Sequence changes in a nanobody directed at the ABM domain-containing protein from Chloroflexota

The target is an ABM domain-containing protein from Chloroflexota; the sequence used may be one domain of it. Structures and binding outcomes alike are computed rather than measured, and any of them could be wrong.

Target sequence: MSEPIIFITTSQIEAGALDKCKDAFFKSVEFLEANGPQLLAAVCVDENELRAHSIQVHQDSESILAHWQLSDPYMRDVMQYLTTTRVDFYGQPNESVMEGMRRLSSQGTVISVTPRLVGFIRLSDKQ

Starting nanobody sequence: QVQLQESGGGLVQAGGSLRLSCAASGTTISRDSAGWYRQAPGKEREFVATITDGGSTYYADSVKGRFTISRDNAKNTVYLQMNSLKPEDTAVYYCAVWLYGEIYGGYWGQGTQVTVSS

Folding the sequences together gives this model.
Amino acid sequence: MSEPIIFITTSQIEAGALDKCKDAFFKSVEFLEANGPQLLAAVCVDENELRAHSIQVHQDSESILAHWQLSDPYMRDVMQYLTTTRVDFYGQPNESVMEGMRRLSSQGTVISVTPRLVGFIRLSDKQ
Amino acid sequence: QVQLQESGGGLVQAGGSLRLSCAASGTTISRDSAGWYRQAPGKEREFVATITDGGSTYYADSVKGRFTISRDNAKNTVYLQMNSLKPEDTAVYYCAVWLYGEIYGGYWGQGTQVTVSS
């Protein structure tokens, strides 16, 4: 049985690009809600620090891979307004996900993986 | 150099079927992820289907139950079987491949036109 994986991407928004970055995030999250495989996606922005956190929960590593693939065109828009500084995983991504993380790490992104000790997810259907 | 060549597009009546093919060179797709996108005139490029390197498949809601993505590693080819086609499926269909370990920045083909008449 696979365990859910939480990952948080932390990025610095470029000076002067806040509104455009927020618009790009809005479009990408609308797309992900309709089409994406993740159980949860949230983008949180500290407008004073120009820092964004993208928080996602996935059923397994295959879901993460699919997310990166299907969101590719939308993330190109987002990435022109920010630089990702770190990615933190809670759980244990498989080797395919970790190969992608090693490539980001070689480019300067801080990567951390903290295996799950214990937890649960309870999401209710809301209308 | 990664190159993708789509084929199999054409004109088809509503309710009909087509199978698109995407032949890859410069990479061995058995460890890669692949996908299909489409773009209708005046619209943004839209996700259709993807298959991960582990073989999991994902589909846009608009095509679920009608389209099937698959790959044939011996032929280094990705397929999109499109059944029960509707006029709103009319678009240029693009194949994409993400090399093993690539997060974003997939390689794209030049596209093949699919036209569904009513």

Residues are numbered sequentially along each chain as shown. The starting nanobody sits mainly on target helices. Its CDR2 lies near Glu62, Leu65 and Ala66, where Thr52 and Ser56 hydrogen-bond to Glu62 and Tyr58 packs against Pro37 and Ala66. Ser33 and Thr50 hydrogen-bond to Gln69, and framework residues Tyr37 and Phe47 pack on Leu70. In CDR3, Ile103 and Tyr104 cover a largely hydrophobic patch that includes Trp68, Met75, Met79, Met101 and Leu104, while Tyr100 rests on Ser96 and Glu99. Each mutant below is compared with the current lead, which at first is this starting design.

1. The first mutant combines D53H and W98S. In the binder, Asp53 (CDR2) hydrogen-bonds to target Ser96 but lies close to the like-charged Glu62; Trp98 (CDR3) packs on Gln69 and Asp72 and hydrogen-bonds to Asp72. Relative to the current lead, the pair makes the predicted interaction with the target much weaker, and the lead is unchanged. The model settles on no reliable placement, so there are no new contacts to interpret. Losing the large Trp98 side chain may contribute, but the two replacements are not separated here.

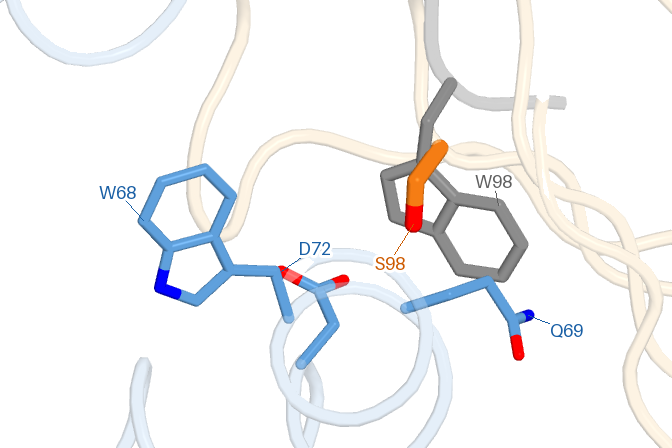
Close-up of W98S with target residues Trp68, Gln69 and Asp72; the old side chain is gray, the new one orange and the target's residues blue. The close-ups each come from a single predicted structure, whose polar contacts are dashed; the text follows the consensus of the predictions, so the two can differ.

2. The next mutant carries Y58N. Tyr58, in CDR2, packs on target residues Pro37 and Ala66. If the binder is given Y58N, it will likely bind the target much worse, so Tyr58 stays. Again no trustworthy pose emerges. Asparagine is smaller, polar and not aromatic, so it probably cannot replace the tyrosine ring against Pro37 and Ala66.

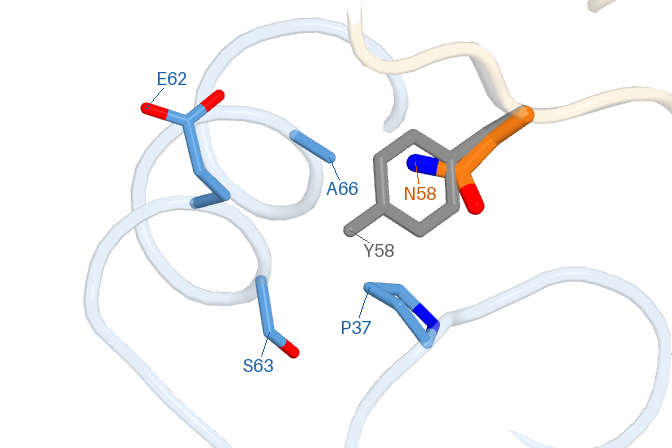
Close-up of Y58N, laid onto the earlier design's pose, with target residues Pro37, Glu62, Ser63 and Ala66.

3. This mutant pairs T52V with W98S. Thr52 (CDR2) hydrogen-bonds to target Glu62 and packs on Leu65 and Ala66; Trp98 has the Gln69 and Asp72 contacts described above. In the T52V and W98S variant, the predicted interaction with the target is strengthened, and both replacements are carried forward. Val52 packs on Glu62, Leu65 and Ala66, while Ser98 makes only slight contact with Gln69. The backbones of Ser56 and Ala96 gain hydrogen bonds to Glu62 and Gln69 respectively, and Asp53 no longer sits close to Glu62. Valine's nonpolar side chain plausibly suits Leu65 and Ala66, but the gain belongs to the pair.

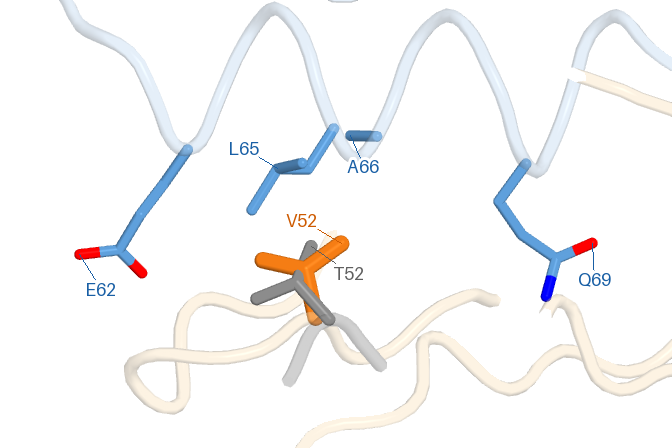
Close-up of T52V with target residues Glu62, Leu65, Ala66 and Gln69.

4. The replacement here is T50I. In the current lead, Thr50 (CDR2) only grazes target residues Ala66, Gln69 and Leu70. Entry for T50I: relative to the current lead, predicted binding improves, and Ile50 is carried forward. Ile50 packs on Ala66 and Leu70, and Ser98 gains a hydrogen bond to Gln69. Some contacts disappear, including the hydrogen bond from Tyr37 to the backbone of Leu70. The likely benefit is a larger nonpolar side chain against nonpolar neighbors.

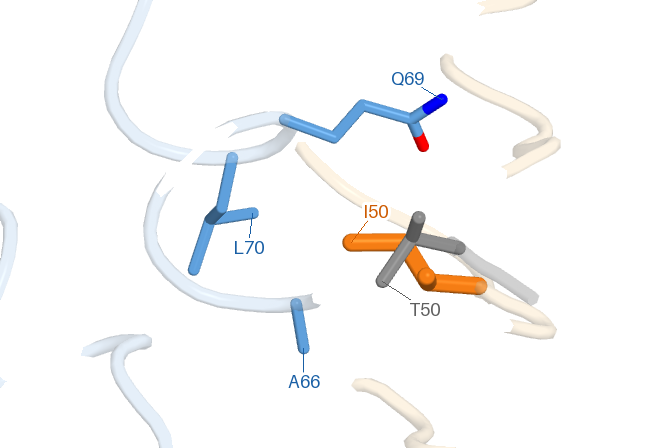
Close-up of T50I with target residues Ala66, Gln69 and Leu70.

5. This mutant carries G55V. Gly55, in CDR2, has only marginal contact with target Glu62. Relative to the current lead, G55V makes the predicted interaction with the target much weaker, and Gly55 is kept. Val55 has no lasting contact of its own. Nearby, the backbone hydrogen bond from Ser56 to Glu62 is lost, and Asp53 again lies close to that like-charged residue. The added bulk of valine may disturb this stretch of CDR2.

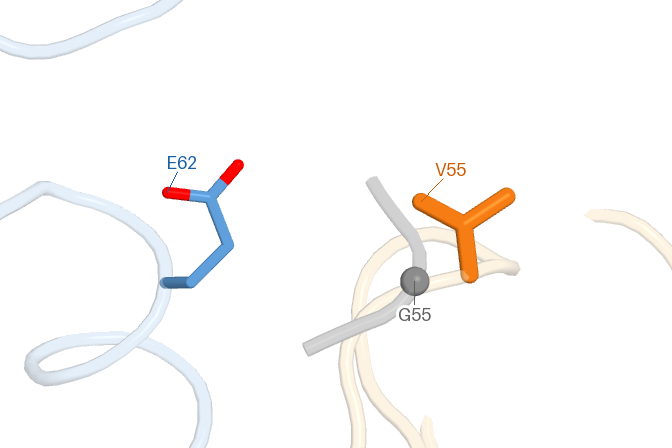
Close-up of G55V with target residue Glu62.

6. Two replacements are made together, R31K and G101I. Arg31 (CDR1) lightly touches target residues Glu95 and Ser96; Gly101 (CDR3) lightly touches Glu99 and Gly100. If the binder is given R31K and G101I, it will likely bind the target much worse, and neither is kept. Ile101 does pack on Trp68, but Lys31 has no lasting contact, Tyr37 loses its hydrogen bond to Gln69, and Tyr100 no longer packs on Ser96. The new Trp68 contact evidently does not compensate, though which replacement does the harm is unresolved.

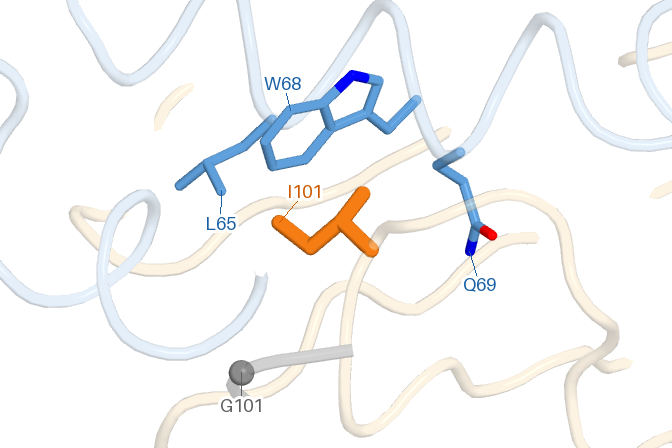
Close-up of G101I, with the old binder laid onto the new pose, and target residues Leu65, Trp68 and Gln69.

7. The mutant carries S33W. Ser33 (CDR1) makes a hydrogen bond to target Gln69 through its backbone. In the S33W variant, the predicted interaction with the target is greatly weakened, and Ser33 remains. The model gives no dependable pose, so the fate of that hydrogen bond is unknown. The much larger indole side chain is probably hard to accommodate here.

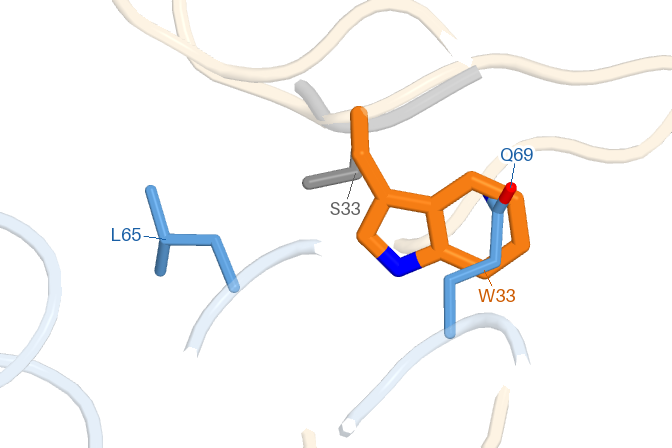
Close-up of S33W, laid onto the earlier design's pose, with target residues Leu65 and Gln69.

8. The same position now receives S33F, replacing the serine whose backbone hydrogen-bonds to target Gln69. Entry for S33F: relative to the current lead, predicted binding deteriorates sharply, and the lead stands. Once more the pose is too uncertain to read contacts from. Phenylalanine is also far bulkier than serine and wholly nonpolar, which may suit the surroundings of Gln69 poorly.

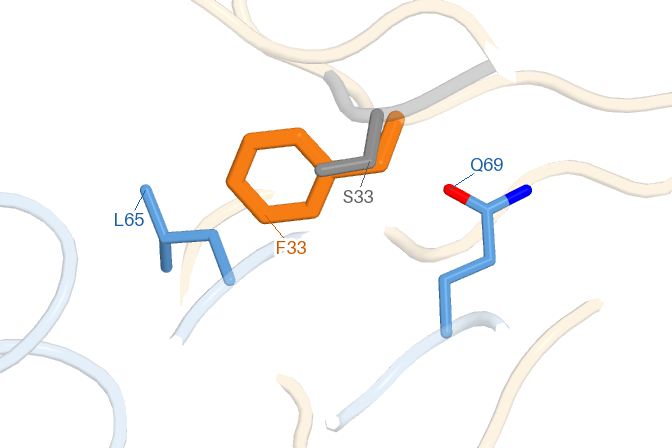
Close-up of S33F with target residues Leu65 and Gln69.

9. A third replacement at this position is S33Q, again starting from the serine with its backbone hydrogen bond to target Gln69. Relative to the current lead, S33Q makes the predicted interaction with the target neither stronger nor weaker, so it is not carried forward. Gln33 keeps the backbone hydrogen bond and adds packing on Leu65 and Gln69. A flexible polar side chain seems tolerable here, but the extra contact brings no predicted gain.

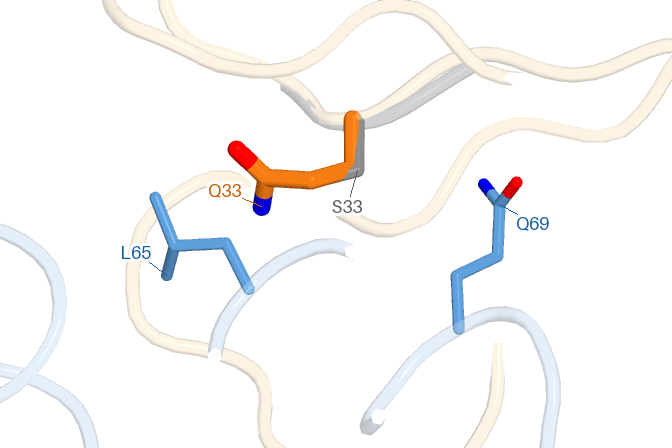
Close-up of S33Q with target residues Leu65 and Gln69.

10. This mutant combines V52E and G101K. Val52 packs on target residues Glu62, Leu65 and Ala66, and Gly101 lightly touches Glu99 and Gly100. If the binder is given V52E and G101K, it will likely bind the target much worse, and both original residues stay. No reliable pose is found. Glutamate at position 52 would bring a negative charge toward Glu62 and a polar group toward Leu65 and Ala66, a plausible cause, although G101K is not tested separately.

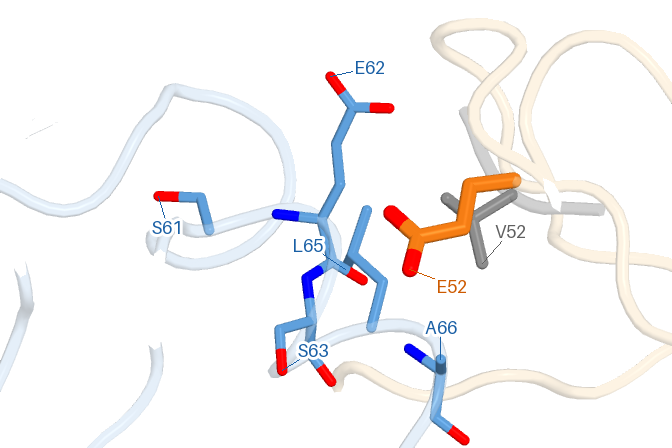
Close-up of V52E, laid onto the earlier design's pose, with target residues Ser61, Glu62, Ser63, Leu65 and Ala66.

11. The replacement is S98G. Ser98, in CDR3, hydrogen-bonds to target Gln69. In the S98G variant, the predicted interaction with the target is greatly weakened, and Ser98 is retained. Gly98 keeps only a faint contact with Gln69. The backbone hydrogen bond from Ser33 to Gln69 and the one from Tyr58 to the backbone of Ser63 also vanish, despite new packing by Phe47 on Phe31 and Asn35. Glycine lacks the serine hydroxyl, which probably matters beside polar Gln69.

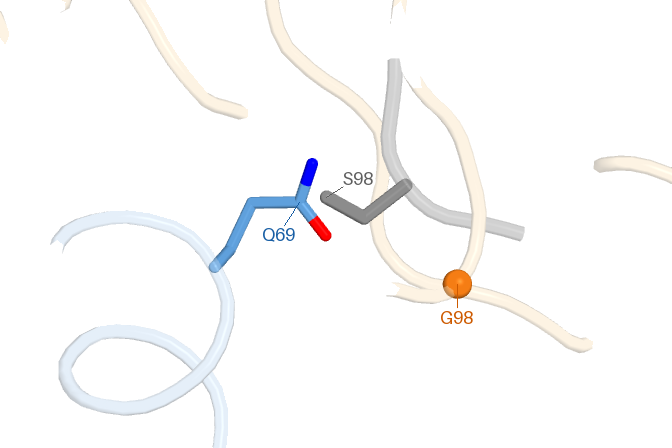
Close-up of S98G with target residue Gln69.

12. This mutant carries Y100Q. Tyr100 (CDR3) packs on target residues Ser96 and Glu99. Entry for Y100Q: relative to the current lead, predicted binding deteriorates sharply, and Tyr100 is kept. Gln100 barely meets the same two residues, and Ser33 loses its backbone hydrogen bond to Gln69. Glutamine is polar but has no aromatic ring, so the loss of the ring's packing surface is the likely reason.

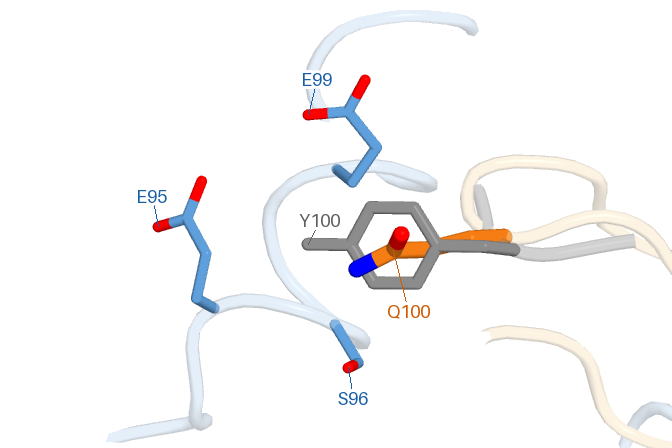
Close-up of Y100Q with target residues Glu95, Ser96 and Glu99.

13. G54R and E102Q are introduced together. Gly54 (CDR2) only brushes target Glu62; Glu102 (CDR3) lightly touches Trp68 and Arg103. Relative to the current lead, the pair makes the predicted interaction with the target weaker, and neither is adopted. Arg54 packs on Glu62 and hydrogen-bonds to it through its backbone, while Gln102 barely touches Arg103. Tyr37 loses its hydrogen bond to Gln69. Arginine beside Glu62 looks favorable by charge, so the contacts do not clearly explain the decline.

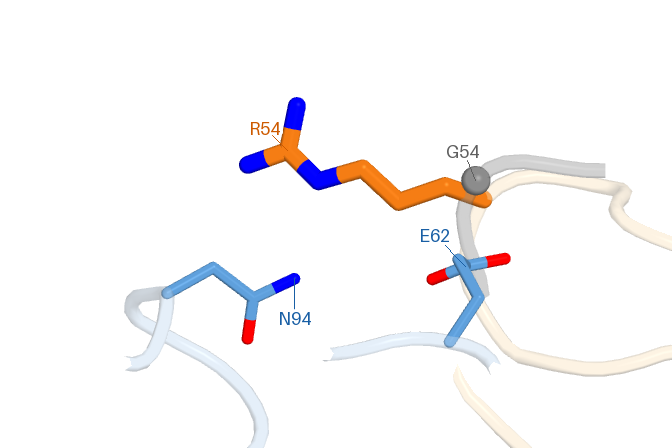
Close-up of G54R with target residues Glu62 and Asn94.

14. This mutant has G35L and G106N. Gly35 (CDR1) hydrogen-bonds to target Gln69 through its backbone; Gly106 (CDR3) has slight contact with Asp72 and Arg76. If the binder is given G35L and G106N, it will likely bind the target worse, and both glycines stay. Leu35 packs on Gln69, and Asn106 packs on Asp72 and forms a backbone hydrogen bond to it. However, Tyr37 and Ser98 both lose their hydrogen bonds to Gln69. Leucine's nonpolar bulk near Gln69 may be responsible, but the pair is not separated.

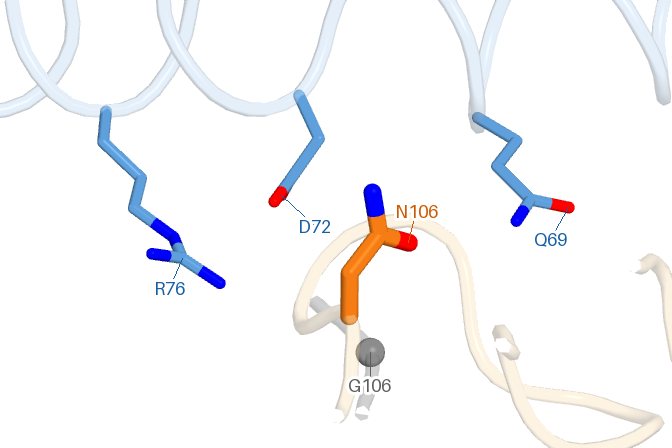
Close-up of G106N with target residues Gln69, Asp72 and Arg76.

15. The mutant combines D53L and G106L. Asp53 hydrogen-bonds to target Ser96, and Gly106 slightly touches Asp72 and Arg76. In the D53L and G106L variant, the predicted interaction with the target is greatly weakened, and the lead is unchanged. Leu53 only skims Leu65 and Ser96; Leu106 packs on Gln69 and Asp72, but Ser98 loses its hydrogen bond to Gln69. Leucine's side chain cannot hydrogen-bond to Ser96, a likely part of the loss, with G106L a possible contributor.

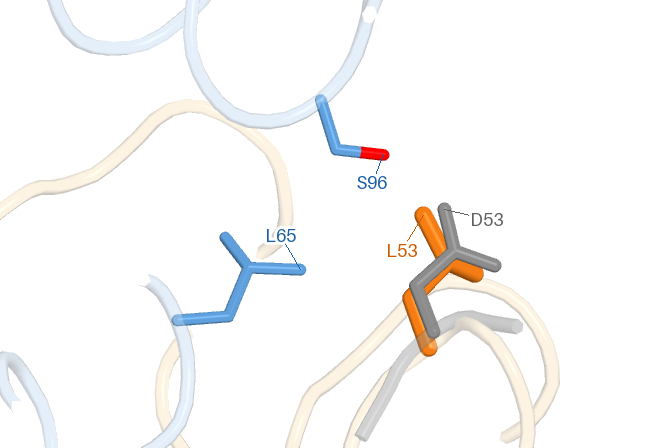
Close-up of D53L with target residues Leu65 and Ser96.

The best design overall is the starting nanobody with T50I, T52V and W98S. Its predicted binding is far better than that of the start, and its modelled interface is confident.

Final nanobody sequence: QVQLQESGGGLVQAGGSLRLSCAASGTTISRDSAGWYRQAPGKEREFVAIIVDGGSTYYADSVKGRFTISRDNAKNTVYLQMNSLKPEDTAVYYCAVSLYGEIYGGYWGQGTQVTVSS

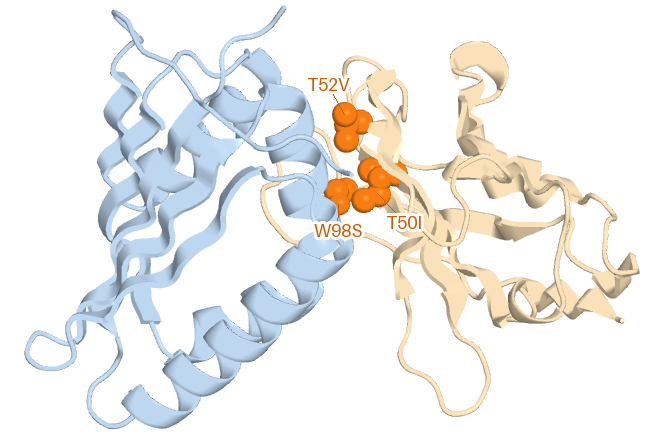
The whole final complex, with the target pale blue, the binder pale orange and the side chains that differ from the start shown as orange spheres.

What this target wants from a binder, as far as the predictions go, is a nonpolar CDR2 core flanked by aromatic and small polar residues. Against Leu65, Ala66 and Leu70, they favor isoleucine at position 50 and valine at position 52, although valine's benefit is known only together with W98S. Tyrosine is favored at position 58, against Pro37 and Ala66, and at position 100, against Ser96 and Glu99; the single polar replacement tried at each is much worse.

Around Gln69, the predictions favor small or flexible polar groups: serine at position 98 rather than glycine, and serine or glutamine at position 33 rather than tryptophan or phenylalanine. Asp53 appears worth keeping for Ser96, though both replacements there came with a second change. Gly55 is best left alone. Changes at Gly35, Gly101 and Gly106 appear only in losing pairs, so their separate effects remain open. Ile103 and Tyr104 cover the hydrophobic patch around Trp68, Met75, Met79, Met101 and Leu104, but their importance is inferred from contacts alone, since neither is varied.

The main things to avoid are a negative charge at position 52 near Glu62, large aromatic side chains at position 33, and the loss of the rings at positions 58 and 100. Added contacts are not enough by themselves: several mutants gain packing yet are predicted to bind worse, often as hydrogen bonds to Gln69 disappear.